The surface the binder covers is a groove-like patch on a WLM domain-containing protein from Triticinae, the wheat group of grasses. It combines the loop F52 to L59, the strand residues G61 to V64 with nearby K71, the helix residues H95, E96, H99 and Y110, and the loop G103 to D106. WLM domains are related to zinc metalloproteases, and H95 to H99 matches their HExxH zinc-binding motif. The patch is mixed: greasy at F52, L59 and L62, positively charged at K55 and R58, and rich in histidine around H95, H99 and H105.

Target sequence: MEVGDLHKVWEIRALKRKPEEPAARALLNRVAKQVQPIMRRRKWRVKVLSEFSPKNPRLLGLNVNRGVEVKLRLRRDGRDLDFIPYEEVLDTMLHELAHNARGPHDAQFYKLWDELRKTELIL

The binder is a 69-residue minibinder. It meets the patch mainly through the loop around positions 15 to 20, helix 2 (from about position 21) and helix 4 (the last helix).

Starting binder sequence: MKNDEILEAIAEKEGLSLSQPDAVAYLAEIFIEEGGTAEQAYEGLKIALENNGYEEAAKEALEMVKELQ

A model of the two together, with the target as the first chain:
Amino acid sequence: MEVGDLHKVWEIRALKRKPEEPAARALLNRVAKQVQPIMRRRKWRVKVLSEFSPKNPRLLGLNVNRGVEVKLRLRRDGRDLDFIPYEEVLDTMLHELAHNARGPHDAQFYKLWDELRKTELIL
Amino acid sequence: MKNDEILEAIAEKEGLSLSQPDAVAYLAEIFIEEGGTAEQAYEGLKIALENNGYEEAAKEALEMVKELQ
């Protein structure tokens, strides 16, 4: 493992039982590539970036053990062929990356998330 | 084992931080999938979060757990 390679997404995993797995993998790969510069600058790592499909429709993403795994919803709830627009998935990824630094949704968390958005999303 | 202790054990096993509202909500989902009720998850999480000093930070998560009922 080379210096600098640690601060990236190491592996992606899409749900194998869902239709259009290659599209889900492509979406995860695109997100992983786009956030790599921020992760490198902030020295964040994500060992596994994975798709999940939680039953609670309000759960869009989750950060496990500060970057051991980040989980993203890629499909609209109940509609496995209806992928969430890229920019929304990216915003969820930025939200979960901010949890590498801040656990609670406090003022410092929202400030960090806003900074990431300004870097990666044209808002 | 009491429900709050079961939830804490699941959280440790799954790497879910009780300080993150989304993790608390997902923890409740796992507990229910393993045979618990939504009411048991809510009351157990309320105790676990209070015992760990997170009840104020987790108000959002407890509302999400309540909606599972």

Structures and binding changes alike come from computational models; nobody has measured them here. Each round applies one or two mutations to the incumbent, the best design so far, and a variant replaces it only if predicted to bind better.

### Round 1: positions 19 and 29

The mutations are S to T at position 19 and E to Q at position 29. In the binder's loop, S19 lightly touches the target's G103 and P104. On helix 2, E29 lies against P54 and K55, and its side chain hydrogen-bonds to the backbone of K55 and N56.

Judged against the incumbent, the double variant's predicted hold on the target is looser, so the incumbent stays. Neither new side chain gets a reliable placement. Q keeps E's size but loses its negative charge, which probably suits K55 less well; the share owed to T19 is unknown.

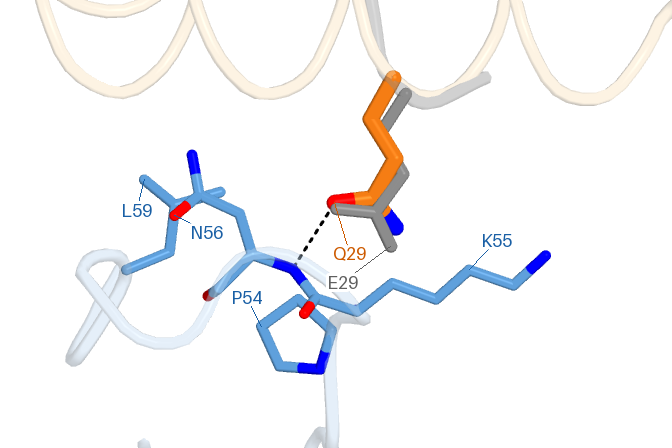
Close-up of E to Q at binder position 29, with the old side chain in gray, the new one in orange and target residues P54, K55, N56 and L59 in blue. Only one of the repeated predictions is pictured each time, with dashes for its possible hydrogen bonds; the text goes by what most predictions agree on, which may be fewer bonds.

### Round 2: positions 25 and 29

The mutations are A to L at position 25 and E to R at position 29, both on helix 2. A25 has no lasting contact with the target, while E29 makes the packing and hydrogen bonds described above.

It is the A25L and E29R variant whose binding is modelled here, and that binding is weaker than the incumbent's, which is kept. The model gives no trustworthy position for either new side chain. R puts a positive charge beside the target's K55, a likely source of repulsion, though L25 may contribute too.

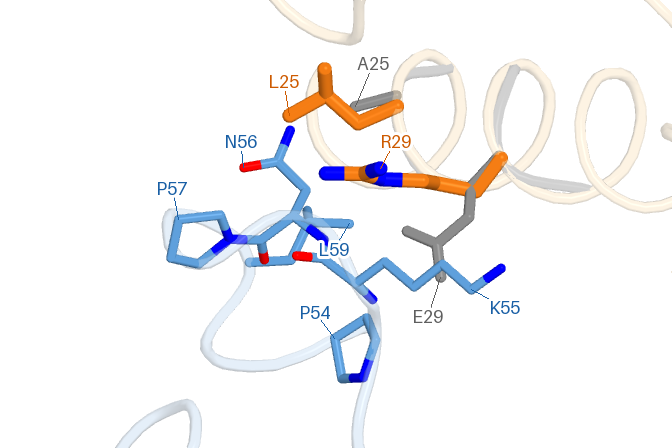
Close-up of E to R at position 29 and A to L at position 25, laid onto the earlier design's pose, with target residues P54, K55, N56, P57 and L59.

### Round 3: positions 17 and 63

The mutations are S to D at position 17, in the loop, and E to D at position 63, on helix 4. Neither S17 nor E63 holds a steady contact with the target.

Quick pass on the pair: it seems to help binding, by the model's estimate, and the variant becomes the new incumbent. D17 now grazes G103 and D63 grazes R58. These touches are too faint to explain the gain, and the round cannot divide the credit between the two.

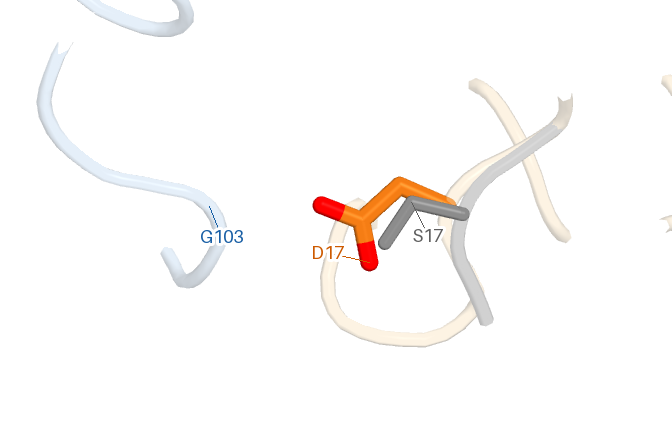
Close-up of S to D at position 17, with target residue G103.

### Round 4: position 29

The mutation is E to L at position 29, on its own. E29 still packs against P54 and K55 and hydrogen-bonds to the backbone of K55 and N56.

Binding-wise, the variant is predicted to be badly impaired, and the incumbent remains. L29 has no dependable pose. A leucine side chain can neither carry charge nor hydrogen-bond, so it probably cannot replace what E29 offers this polar stretch of the target.

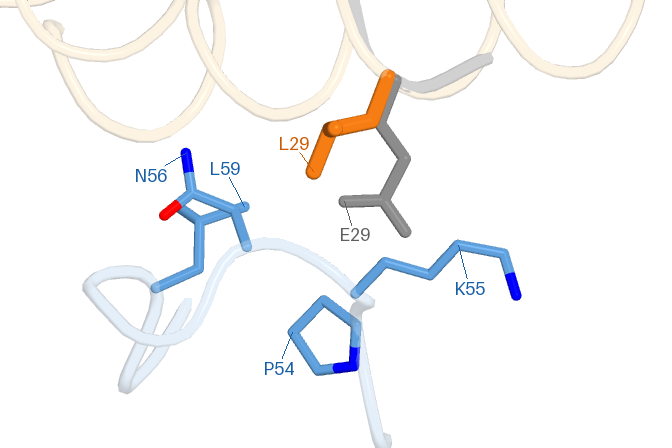
Close-up of E to L at position 29, laid onto the earlier design's pose, with target residues P54, K55, N56 and L59.

### Round 5: positions 17 and 60

The mutations are D to K at position 17 and E to N at position 60. D17 grazes the target's G103 from the loop; E60, on helix 4, hydrogen-bonds to H105.

Judged against the incumbent, the double variant's hold is predicted to be much looser, and it is dropped. Neither replacement can be placed with confidence. K reverses the charge at 17, and N is shorter than E and uncharged, so either could plausibly do harm; the round does not say which does.

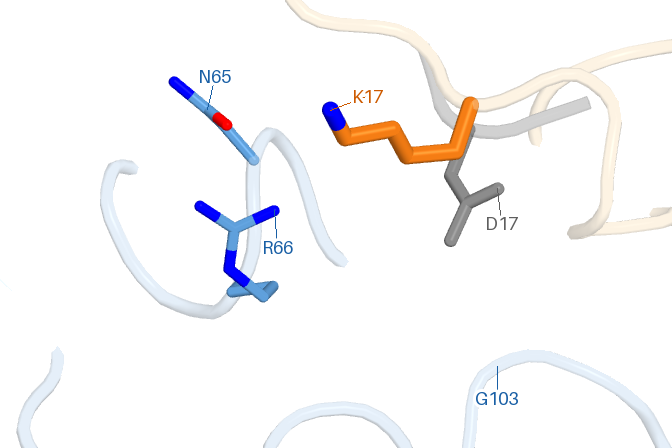
Close-up of D to K at position 17, with target residues N65, R66 and G103.

### Round 6: positions 13 and 46

The mutations are K to R at position 13, on helix 1, and K to E at position 46, on helix 3. Neither lysine has a steady contact with the target.

It is the K13R and K46E variant whose binding is assessed here, and the prediction puts it on par with the incumbent, which stays. The new residues make no steady contact either. Being away from the interface probably explains why even a charge reversal at 46 changes little.

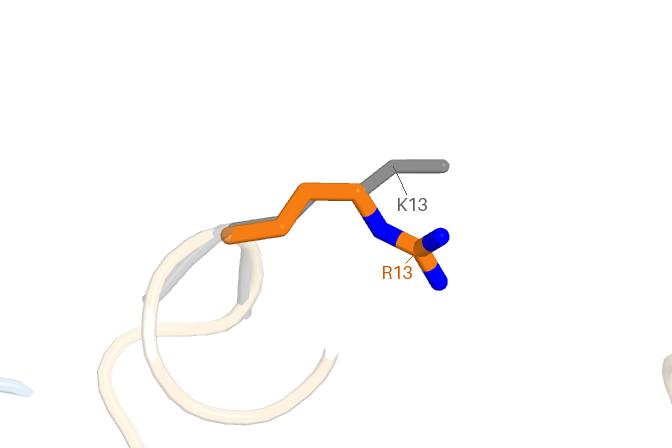
Close-up of K to R at position 13, where no target residue is close enough to be drawn.

### Round 7: positions 29 and 33

The mutations are E to N at position 29 and E to T at position 33, both on helix 2. E29 has its packing and hydrogen bonds at P54, K55 and N56; E33 just brushes K55.

Quick pass on the pair: it seems to hurt predicted binding severely, and the incumbent holds. Neither new side chain settles into a clear position. N is polar but shorter than E, and both mutations remove negative charge near K55, a likely but unseparated pair of losses.

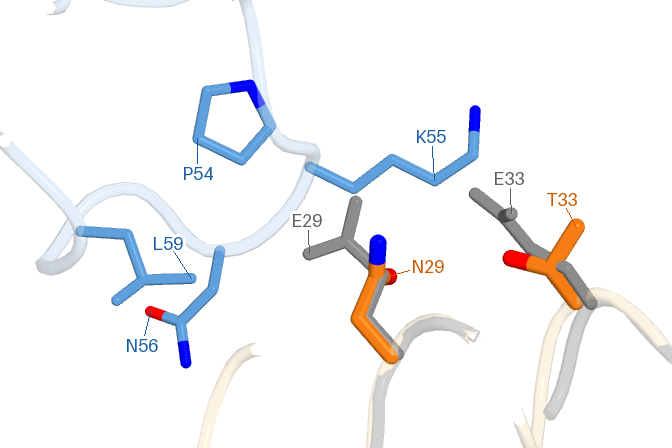
Close-up of E to N at position 29 and E to T at position 33, laid onto the earlier design's pose, with target residues P54, K55, N56 and L59.

### Round 8: positions 19 and 21

The mutations are S to L at position 19 and P to Y at position 21. In the incumbent, S19 rests on the target's P104, and P21, at the start of helix 2, rests on H105.

Binding-wise, the double variant is predicted to be impaired, so the incumbent is retained. The poses of L19 and Y21 are both uncertain. Each is larger than the residue it replaces, and crowding against the G103 to H105 loop is a reasonable guess.

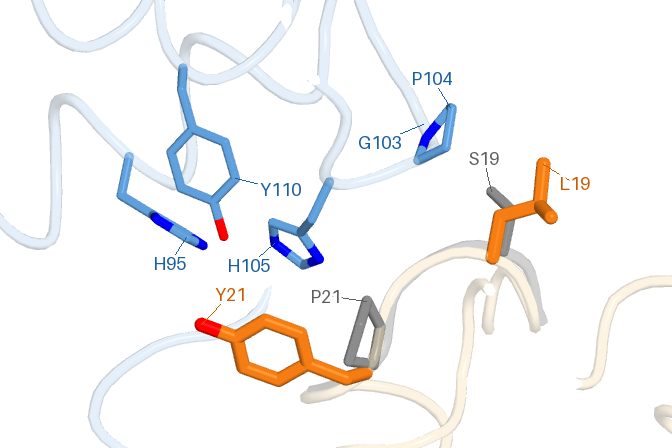
Close-up of S to L at position 19 and P to Y at position 21, with target residues H95, G103, P104, H105 and Y110.

### Round 9: positions 26 and 33

The mutations are Y to L at position 26 and E to L at position 33. Y26, on helix 2, packs against F52, P54, L59 and L62 of the target; E33 brushes K55.

Judged against the incumbent, this variant's hold is modelled as far looser, and it goes no further. The new leucines have no reliable placement. L26 is greasy but smaller than Y and lacks its aromatic ring, so it probably fills the pocket less well, while the loss of charge at 33 may add to the damage.

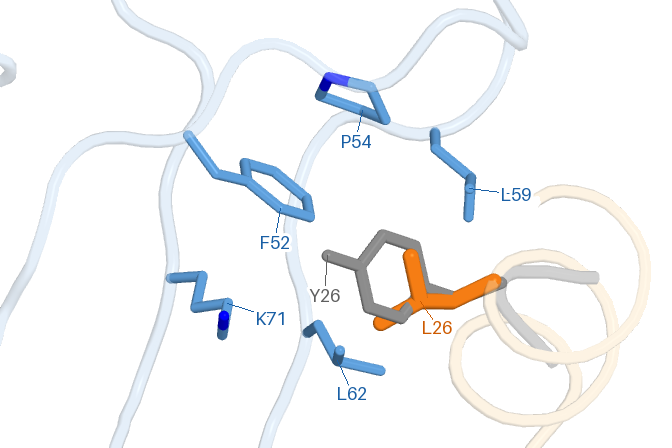
Close-up of Y to L at position 26, laid onto the earlier design's pose, with target residues F52, P54, L59, L62 and K71.

### Round 10: position 12

The mutation is E to K at position 12, on helix 1. E12 makes no steady contact with the target.

It is the E12K variant whose binding is assessed here, and the predicted binding is on par with the incumbent's, which is kept. K12 finds no steady contact either, so the charge reversal is probably too remote to matter.

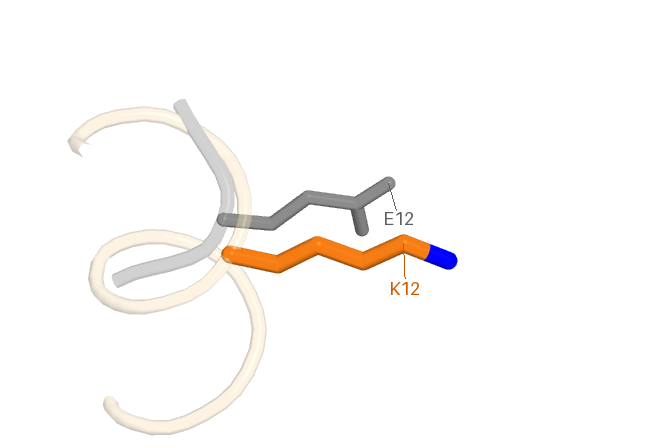
Close-up of E to K at position 12, where no target residue is close enough to be drawn.

### Round 11: position 58

The mutation is A to S at position 58. A58 is on helix 4 but has no steady contact with the target.

Quick pass on A58S: it seems binding-neutral in the model, and the incumbent stays. S58 makes no steady contact. A small polar residue in place of a small nonpolar one, off the interface, would be expected to change little.

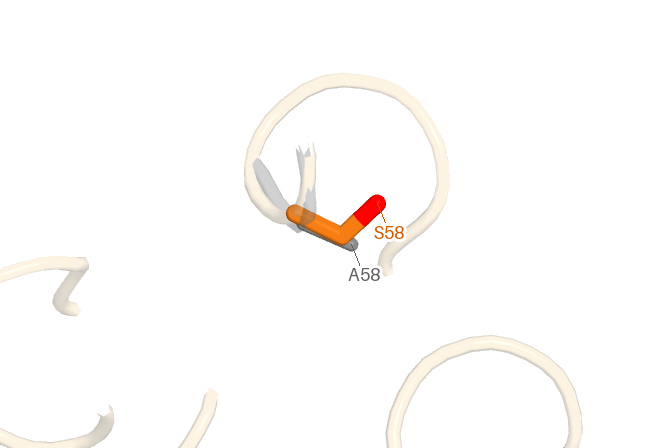
Close-up of A to S at position 58, where no target residue is close enough to be drawn.

### Round 12: positions 14 and 19

The mutations are E to P at position 14, on helix 1, and S to G at position 19. E14 lightly touches the target's V64, and S19 rests on P104.

Binding-wise, the double variant is predicted to be heavily impaired, and the incumbent remains. Neither new residue is placed with confidence. Proline tends to disturb helices, and glycine has no side chain to lay on P104; either or both may be responsible.

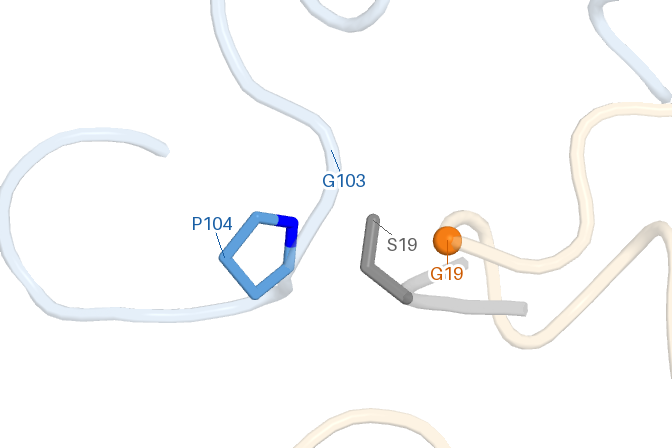
Close-up of S to G at position 19, with target residues G103 and P104.

### Round 13: position 17

The mutation is D to T at position 17, on its own. D17 grazes G103.

Judged against the incumbent, the D17T variant's hold is predicted to be looser, so D17 stays. T17 has no clear pose. It lacks D's negative charge, which is the likeliest difference, although D17's faint contact does not show how that charge helps.

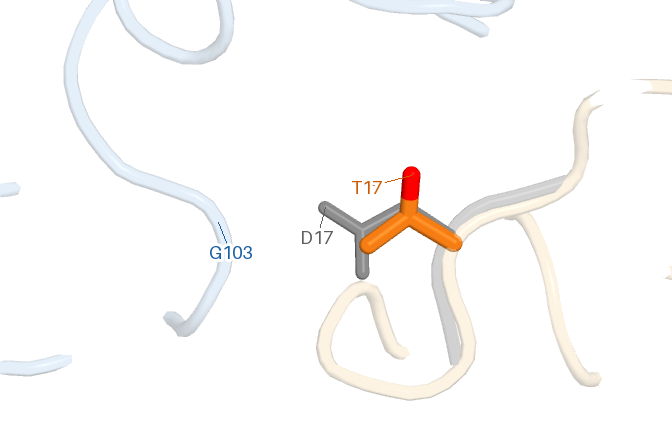
Close-up of D to T at position 17, with target residue G103.

### Round 14: position 22

The mutation is D to E at position 22, on helix 2. D22 packs on the target's L59 and sits uncomfortably near E96, which has the same charge.

It is the D22E variant whose binding is assessed here, and that binding is predicted to be far stronger than the incumbent's. The variant takes over as incumbent. E22 keeps L59 and the nearby E96, but adds hydrogen bonds to H95, H99 and H105. E is longer than D with the same charge, so added reach is the probable reason. Elsewhere, Q20 gains a hydrogen bond to the backbone of N63, Y26 trades P54 for K71, and E67 trades its salt bridge with R58 for packing on N56.

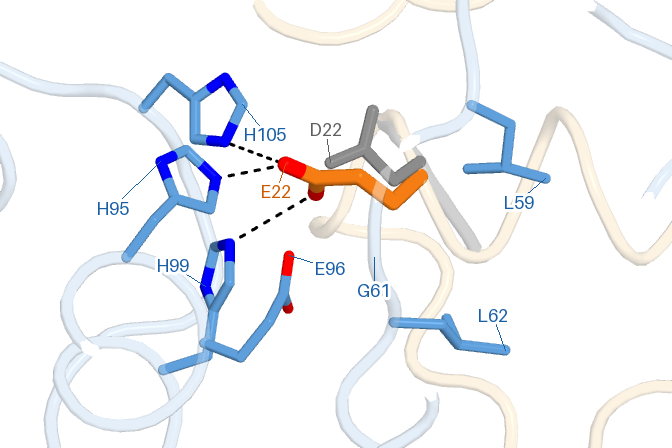
Close-up of D to E at position 22, with target residues L59, G61, L62, H95, E96, H99 and H105.

### Round 15: positions 57 and 69

The mutations are A to F at position 57, on helix 4, and Q to M at position 69, near the chain's end. Neither A57 nor Q69 has a steady contact with the target.

Quick pass on the pair: it seems to help binding, according to the model, and the variant becomes the incumbent. F57 now packs on P104 and D106, while M69 still touches nothing steadily. S19 also gains G103, and D63 loses a salt bridge with R58. The large aromatic surface of F57 is the likelier source of the gain, but M69 is not tested apart from it.

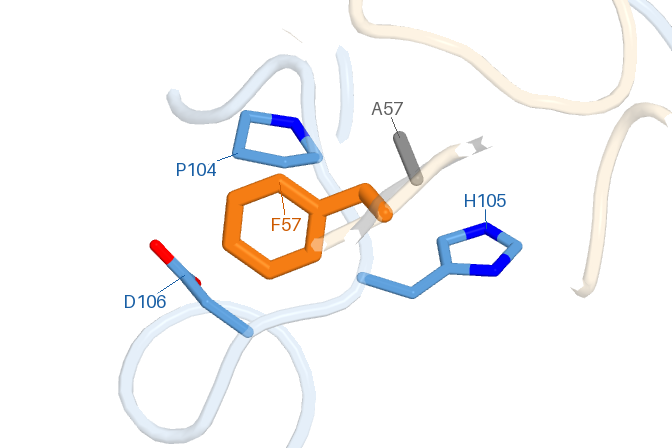
Close-up of A to F at position 57, with target residues P104, H105 and D106.

### Round 16: position 23

The mutation is A to Y at position 23, on helix 2. A23 lightly touches the target's L62.

Binding-wise, the A23Y variant is predicted to be severely impaired, and the incumbent is kept. The model cannot settle where Y23 goes. Y is much bulkier than A, so a lack of room at this close-lying position is the likely problem.

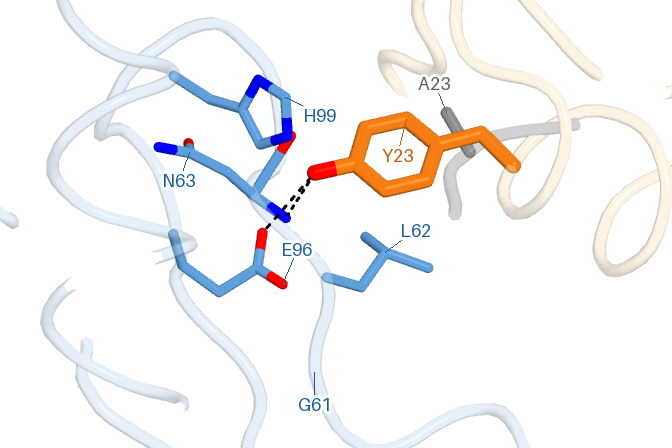
Close-up of A to Y at position 23, with target residues G61, L62, N63, E96 and H99.

### Round 17: positions 16 and 68

The mutations are L to R at position 16, in the loop, and L to E at position 68, on helix 4. L16 packs on the target's L62, and L68 packs on N56.

Judged against the incumbent, the double variant's hold is predicted to be far looser, and it is set aside. Neither charged side chain has a dependable pose. Placing charge where L16 meets greasy L62 is probably costly, but E68 may be costly as well.

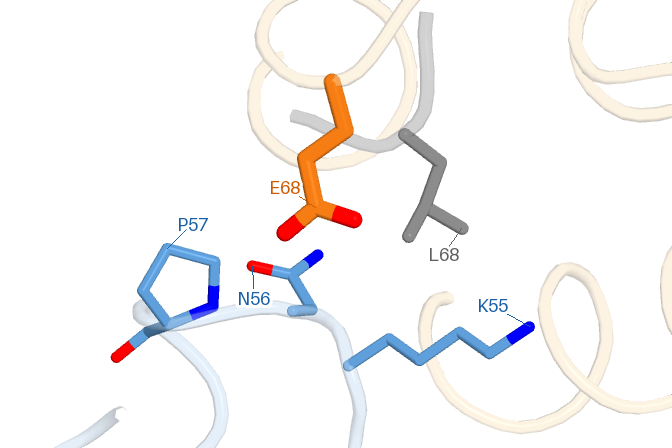
Close-up of L to E at position 68, laid onto the earlier design's pose, with target residues K55, N56 and P57.

### Round 18: position 68

The mutation is L to W at position 68, on its own. L68 packs on N56.

It is the L68W variant whose binding is assessed here, and that binding is predicted to be much weaker than the incumbent's, which stays. W68 does keep N56 and adds K55, and E67 regains a salt bridge with R58. Against that, Y26 loses K71 and E67 loses N56. These contacts do not account for so large a drop; W's extra bulk may be poorly accommodated.

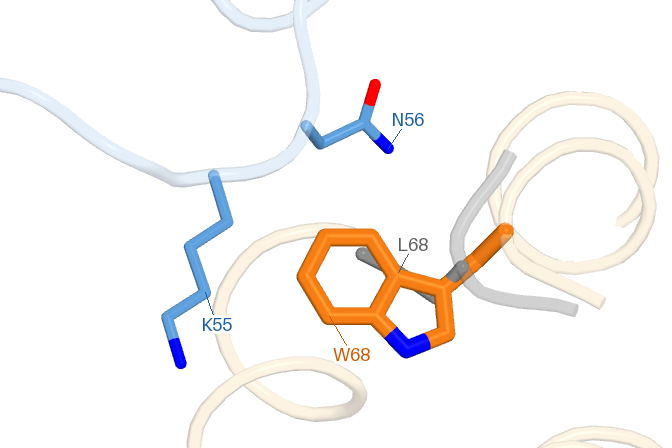
Close-up of L to W at position 68, with target residues K55 and N56.

### Round 19: positions 20 and 68

The mutations are Q to R at position 20 and L to E at position 68. Q20, in the loop, hydrogen-bonds to the backbone of N63 and packs on H99; L68 packs on N56.

Quick pass on the pair: it seems to hurt predicted binding badly, and the incumbent stands. Neither new side chain is confidently placed. R is larger than Q and positively charged, so it may not keep Q20's contacts, but E68 shares the round and the blame cannot be divided.

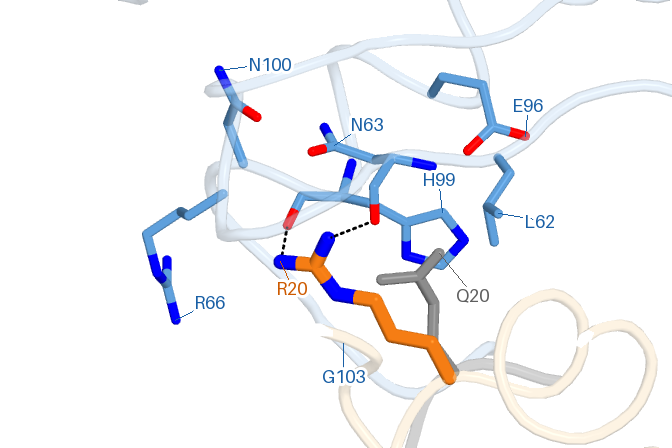
Close-up of Q to R at position 20, with target residues L62, N63, R66, E96, H99, N100 and G103.

### The best design

The overall best is the variant from round 15. It differs from the starting binder by D17, E22, F57, D63 and M69, and its predicted binding is far stronger.

Final binder sequence: MKNDEILEAIAEKEGLDLSQPEAVAYLAEIFIEEGGTAEQAYEGLKIALENNGYEEFAKEALDMVKELM

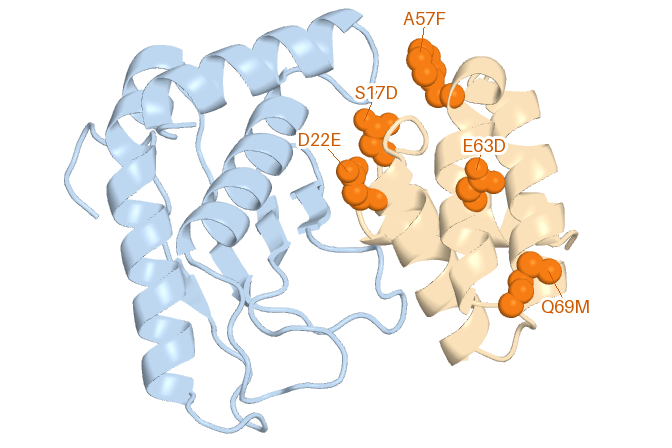
The whole final complex, with the target in pale blue, the binder in pale orange and the side chains that differ from the start as orange spheres.

### What this target wants from a binder

The predictions favor a long acidic side chain at position 22, facing H95, H99 and H105. E beats D there in a clean comparison, even with the target's E96 nearby. They also favor E at 29, beside K55 and N56: L fails alone, and Q, R and N each fail in company. Both positions seem to want negative charge and enough length to hydrogen-bond.

Between them, the greasy patch of F52, L59 and L62 appears to want an aromatic Y at 26, though L was tried there only alongside a change at 33. Position 23 should stay small, since Y alone is strongly disfavored. L16 suits L62, and charge there is a poor bet, if not a separately tested one.

At the G103 to D106 loop, D at 17 is favored over T. S19 looks best left alone: T, L and G all sit in losing pairs. F57 offers useful aromatic packing, with some doubt because M69 came with it. P21, Q20 and E60 are also worth keeping, as their replacements appear only in losing pairs.

On helix 4, L68 is favored at N56. W fails alone despite making contacts, and E fails in both of its pairs, so more contact is not automatically better. M64, which packs on R58 and L59, was never varied. Away from the interface, positions 12, 13, 46 and 58 tolerate the changes tried, but offer no predicted gain.